# Fitting a minibinder to a bacterial prolyl isomerase

A tyrosine, with its broad ring and hydrogen-bonding tip, sat on a loop of this target, a bacterial peptidyl-prolyl cis-trans isomerase. The would-be partner was a 64-residue minibinder.

Target sequence: MPARTGDRVKVHYTLKDAKGNVVESSHDSLPIEFAIGEGRVIRGFEEGITGMSPSEKKTVVIPPEHAYGARDDKKIFEYSRKQAPGEFDPRVGDTVQLHRPDGQKIPVTVIDKSDKSFTMDANHPLAGKELTFDLELIEILSD

Starting binder: REKYKDRYIIVYIPYYPEPFYFYLDENNRVLAAENDGVEYEAFYEDGKLKSVKSDAGALYFSYQ

Backbone model:
Amino acid sequence: MPARTGDRVKVHYTLKDAKGNVVESSHDSLPIEFAIGEGRVIRGFEEGITGMSPSEKKTVVIPPEHAYGARDDKKIFEYSRKQAPGEFDPRVGDTVQLHRPDGQKIPVTVIDKSDKSFTMDANHPLAGKELTFDLELIEILSD
Amino acid sequence: REKYKDRYIIVYIPYYPEPFYFYLDENNRVLAAENDGVEYEAFYEDGKLKSVKSDAGALYFSYQ
């Protein structure tokens, strides 16, 4: 039976960038495991797995609206070193948690830094990107 | 208040909408993880982190 909403599945994936380079893969480890229909994974990934049979391989191209959405330039901002704790010195590429004035925590990625400030990006790193996944359904763990 | 110290790393996993927070002890060992409000328990094998698991899913780690 093909995979459907309510099934737990084991899947191998390879994420590729626009140039076809491998960005990340599950193949060095065990297959990932999740339940279809619980909203725990991005829509395009879940939709790509739904309807697959065990041992089936499939390549899906997921548009941003079914992955991490569009980039929002308003989520890029400068964070002054004067406002930072003295120990705060992340590297470009690091993701850190900042506290908003209302007490909410947000993850931000450091995309640049200078003697005076850090340039922070609160977008998801893959926002605005079309994602190519090579999928392999390993097993359906149906009840 | 969260039960973990303020030592953590944030990792984006490319099929999850929200990032994972991996909470660390003073020796940089993973105590637990969290994703989108769901707590994941850390499991070790031979002193190395093997997985983090919850009812929502699991992440597995391999070593060279």

Every structure and outcome here was a computed prediction, and none was checked at the bench. Each candidate was made from the best design so far, the incumbent, and all replacements were in the binder. The starting design had no reliable placement on the target.

## The binder's loop and the hydrophobic patch

The first candidate combined Y12L, in a loop, with G57K, in the sixth strand, and gave a predicted loss. Neither it nor its parent settled convincingly on the target, so no contacts could explain the difference.

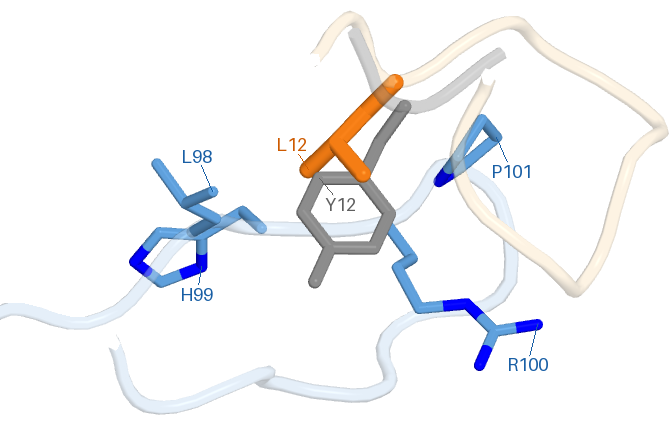
Y12L near target L98, H99, R100 and P101, with the old binder overlaid on the new pose, the old side chain gray, the new one orange and target residues blue. In every panel, a dashed line is a polar contact in that particular model; only those that persist from model to model count as bonds in the text.

With the loop replacements Y15K and A56M, the modelled interaction got weaker. Placement was still uncertain, leaving the cause open, and the starting design remained the incumbent.

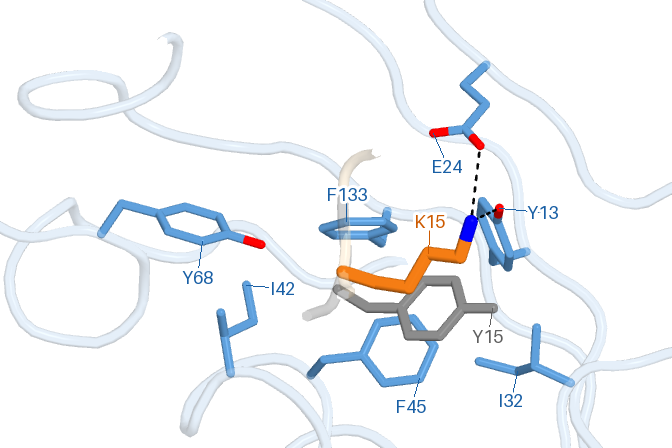
Y15K with target Y13, E24, F45 and Y68.

Y15I and P17K together brought a large predicted gain. The binder now had a defined pose, with its I15 nestled against target I32, F34, V41, F45 and F133. The I15 backbone hydrogen-bonded to the backbone of target I42 and to Y68, the target's loop tyrosine. Binder K17 lay along the target loop from G39 to I42, bonding to the G39 backbone and pairing main chains with R40.

Isoleucine plausibly suited the greasy patch better than a bulky tyrosine or charged lysine, while removing proline supplied a backbone NH for hydrogen bonding. The two effects could not be separated, and both replacements were carried forward.

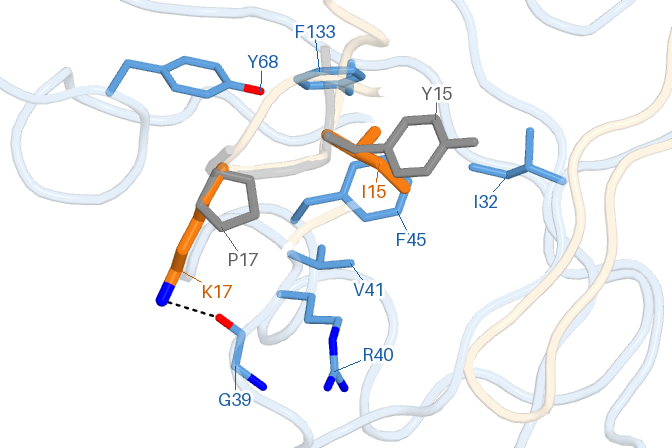
Y15I and P17K among target I32, G39, R40, V41, F45, Y68 and F133.

Y16F, paired with V38I in the fourth strand, left the modelled interaction about the same. Binder F16 gave up tyrosine's hydrogen bond to the target E33 backbone and its contact with R40, but kept V41 and picked up F34, perhaps an even trade. Binder residue 38 touched target R40 either way. The incumbent stayed.

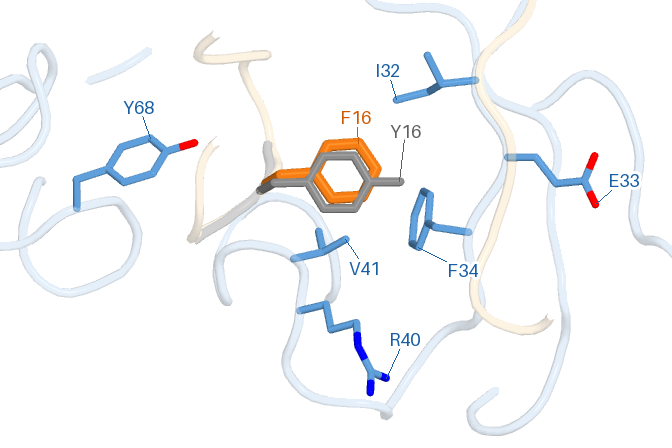
Y16F beside target E33, F34, R40 and V41.

## The binder's sixth strand

A predicted loss followed when V38I was combined with Y60E. Binder Y60 had rested against target L30 and E33 and hydrogen-bonded to the latter. Glutamate kept the L30 contact but put a negative charge beside that of E33. Since binder I38 still touched target R40, charge repulsion and the missing tyrosine contacts seemed the likelier causes.

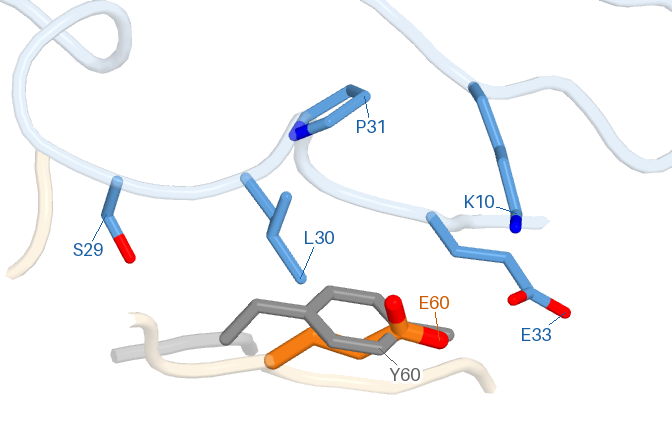
Y60E near target S29, L30 and E33.

The next candidate carried D55P, in a loop, and A58T, in the strand after it, and the modelled interaction weakened. Both positions kept their contacts, with target R8 and E33 respectively. Nearby, however, binder S54 and A56 lost backbone hydrogen bonds to target R8 and A35, suggesting that the segment had shifted unfavorably.

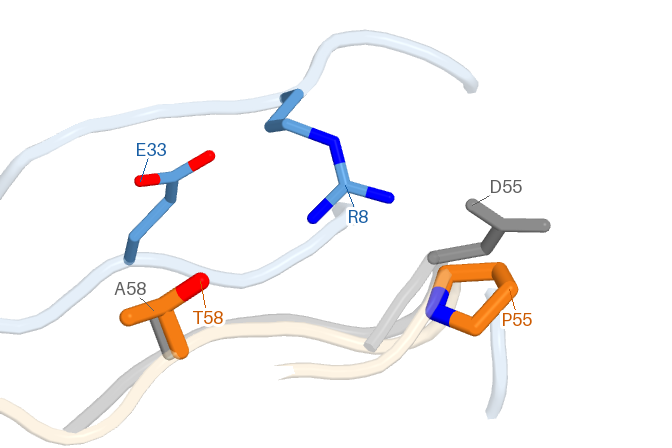
D55P and A58T with target R8 and E33.

## The middle of the binding loop

I13H with Y16W made the modelled interaction stronger. Binder I13 had only grazed target Y13 and Y68, whereas histidine leaned on Y13, hydrogen-bonded to it and made a backbone bond to Y68. Binder W16 lost tyrosine's bond to target E33 but spread across I32 and F34 as well as R40 and V41.

Some packing disappeared elsewhere, including that of binder I15 on target F34, but the new polar partner and broader ring apparently outweighed it. Both replacements joined the incumbent.

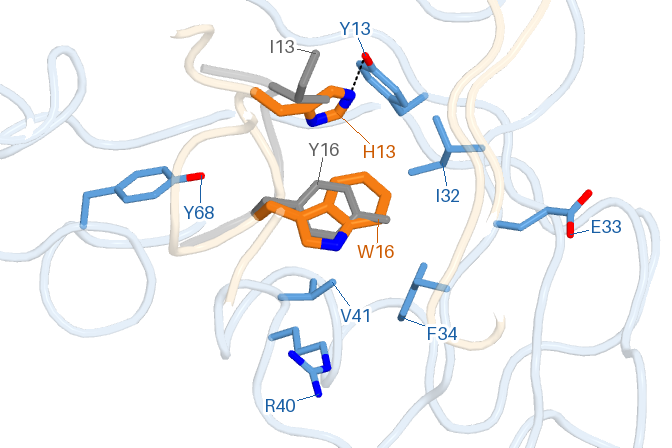
I13H and Y16W among target Y13, I32, F34, R40, V41 and Y68.

Introducing I15W and K17M caused a large predicted loss. The binder could no longer be placed with confidence. Tryptophan may have been too big for the patch that held isoleucine, echoing the original tyrosine, although methionine also removed the lysine group that had bonded to target G39.

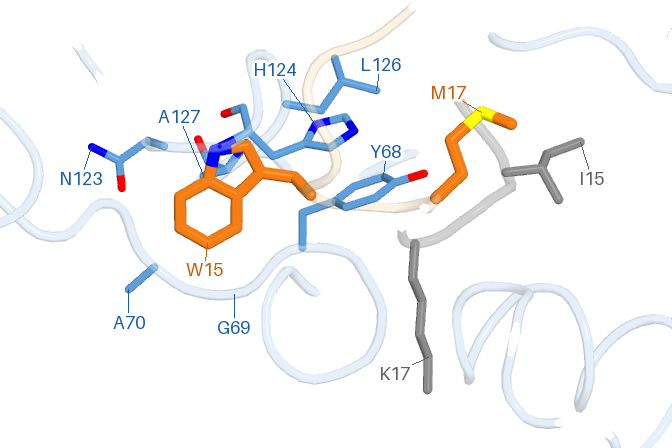
I15W and K17M overlaid on the earlier design's pose, with target Y68, H124 and L126.

For I15A with A58T, the modelled interaction got much weaker. Binder A15 kept the backbone bond to target I42 and still touched F45, but lost Y13, I32, V41 and F133, along with the bond to Y68. Binder T58 retained its backbone bond to target E33 without alanine's packing. An underfilled hydrophobic patch was the most plausible main cause.

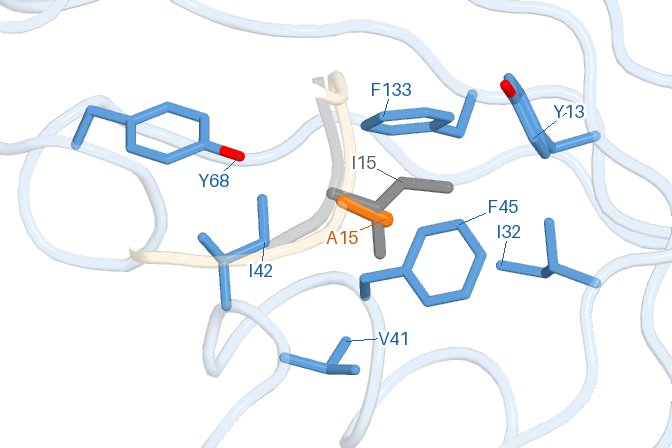
I15A with target Y13, I32, V41, I42, F45 and F133.

W16E and K17P produced a large predicted loss, with no dependable pose left to inspect. Chemistry offered two suspects: glutamate put a charge where tryptophan had covered hydrophobic side chains, and proline lacked the NH for pairing with the target R40 backbone.

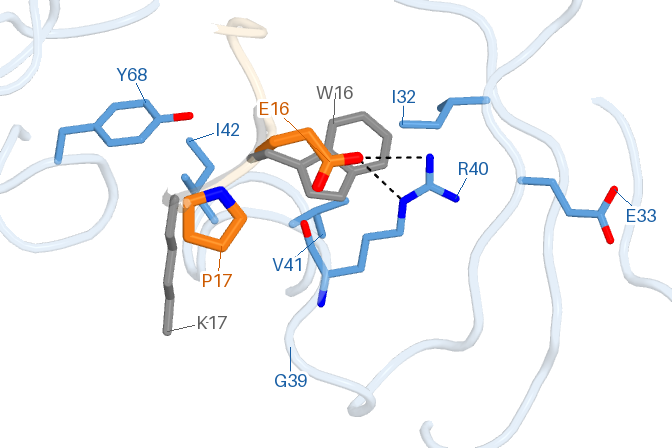
W16E and K17P near target I32, E33, G39, R40 and V41.

## The loop and its flanking contacts

The modelled interaction weakened with Y12S and D36W, located in separate loops. Binder S12 still met target H124 and P125, though with a smaller side chain. Binder W36 lay against target R40 but could not keep aspartate's salt bridge, and binder Y21 lost its hydrogen bond to target Q97. Either replacement could have been responsible.

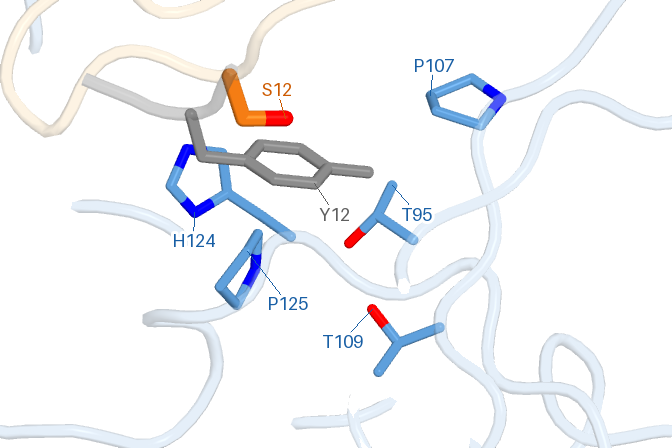
Y12S with target P107, H124 and P125.

Next came W16V and A58V, a large predicted loss. Binder V16 held its backbone bond to target Y68 but none of tryptophan's packing, and binder V58 barely reached target E33. Backbone bonds from binder S54 and G57 to target R8 also vanished. Both the loop and the strand appeared to have lost their grip.

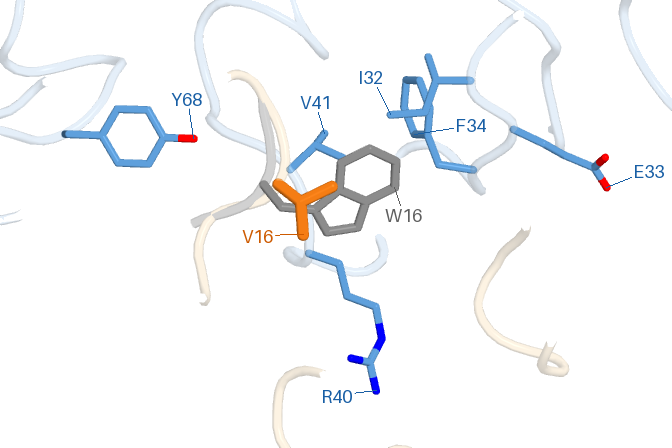
W16V beside target I32, F34, R40, V41 and Y68.

K17L, together with L59I in the sixth strand, made no appreciable difference to the prediction. Leucine dropped the bond to target G39 but preserved the main-chain pairing with R40, while touching R40, V41, I42 and Y68. Binder position 59 had little contact before or after. The incumbent stayed, but the result suggested that backbone pairing mattered more at position 17 than positive charge.

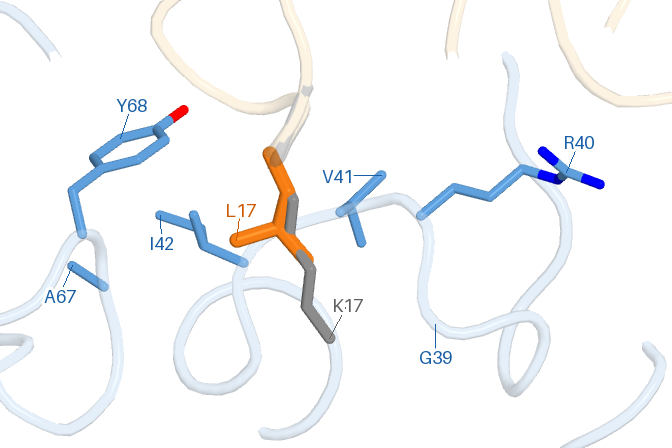
K17L alongside target G39, R40, V41, I42 and Y68.

With P14V in the loop and Y21L in the second strand, the modelled interaction held steady. Valine reproduced proline's contacts with target Y13, L15, E24 and Y68 and added L126, while binder L21 lost touch with target Q97. The changes may have been minor or may have cancelled out. Neither was kept.

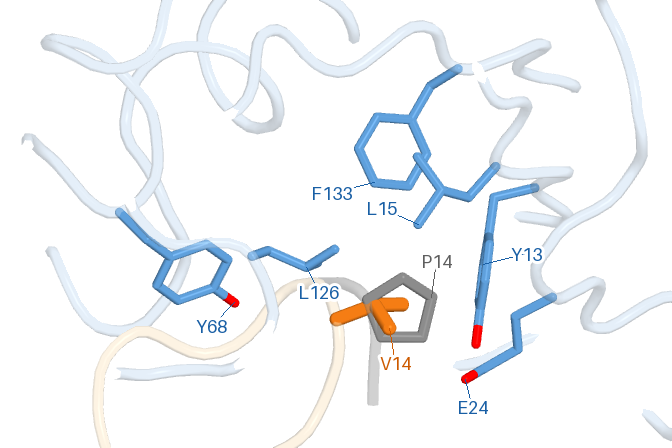
P14V among target Y13, L15, E24, Y68 and L126.

Pairing I15A with A58G led to a large predicted loss. Binder A15 again packed only against target F45, and binder G58 kept just the backbone bond to target E33. A similar result with either threonine or glycine at position 58 pointed toward the shared I15A, although it was never tried alone.

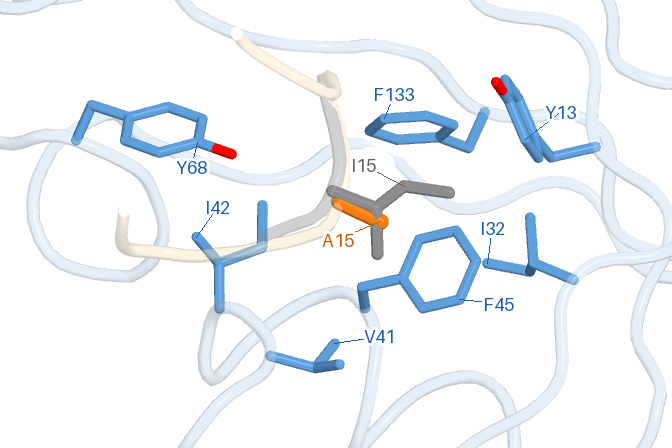
I15A near target Y13, I32, V41, F45, Y68 and F133.

W16Y and K17P left the modelled interaction much weaker. Binder Y16 retained target V41 and Y68 but lost I32, F34 and R40. Binder P17 still touched the target but bonded to neither G39 nor R40. These were both starting residues, so I15 and H13 were evidently not enough to sustain the predicted gains.

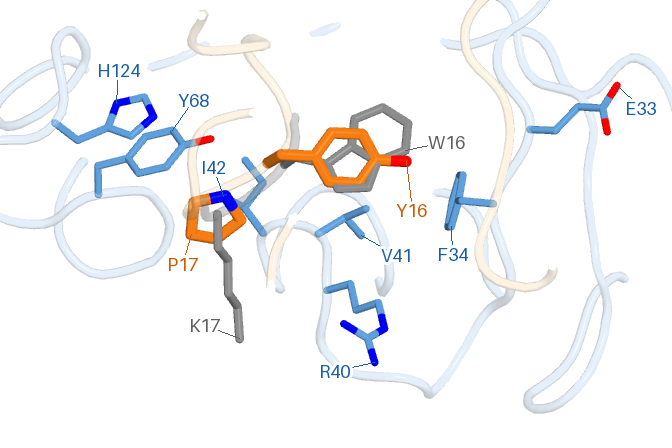
W16Y and K17P with target F34, R40, V41, I42 and Y68.

## The whole interface

The best design was the seventh candidate, carrying I13H, Y15I, Y16W and P17K. It had a confidently modelled interface and a large predicted gain over the start.

Final binder: REKYKDRYIIVYHPIWKEPFYFYLDENNRVLAAENDGVEYEAFYEDGKLKSVKSDAGALYFSYQ

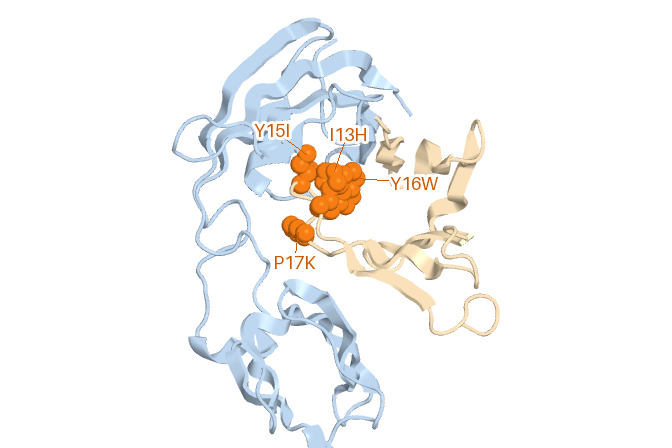
The final complex, with the target pale blue, the binder pale orange and side chains that differ from the start as orange spheres.

The predictions favored a binder loop whose backbone bonded to target Y68, I42 and R40. Within it, they preferred a medium-sized hydrophobe, isoleucine, at position 15, and a broad aromatic at 16 together with a hydrogen-bonding histidine at 13. Position 17 accepted lysine or leucine, both offering a backbone NH, and position 14 accepted proline or valine. In support, the favored binder kept a small A58 and a hydrogen-bonding Y60 against target E33, and an acidic D36 beside target R40.

Because replacements came in pairs, the individual cautions were inferences. The predictions argued against tiny, bulky or charged side chains at binder position 15, small or acidic ones at 16, proline at 17, and a negative charge facing target E33.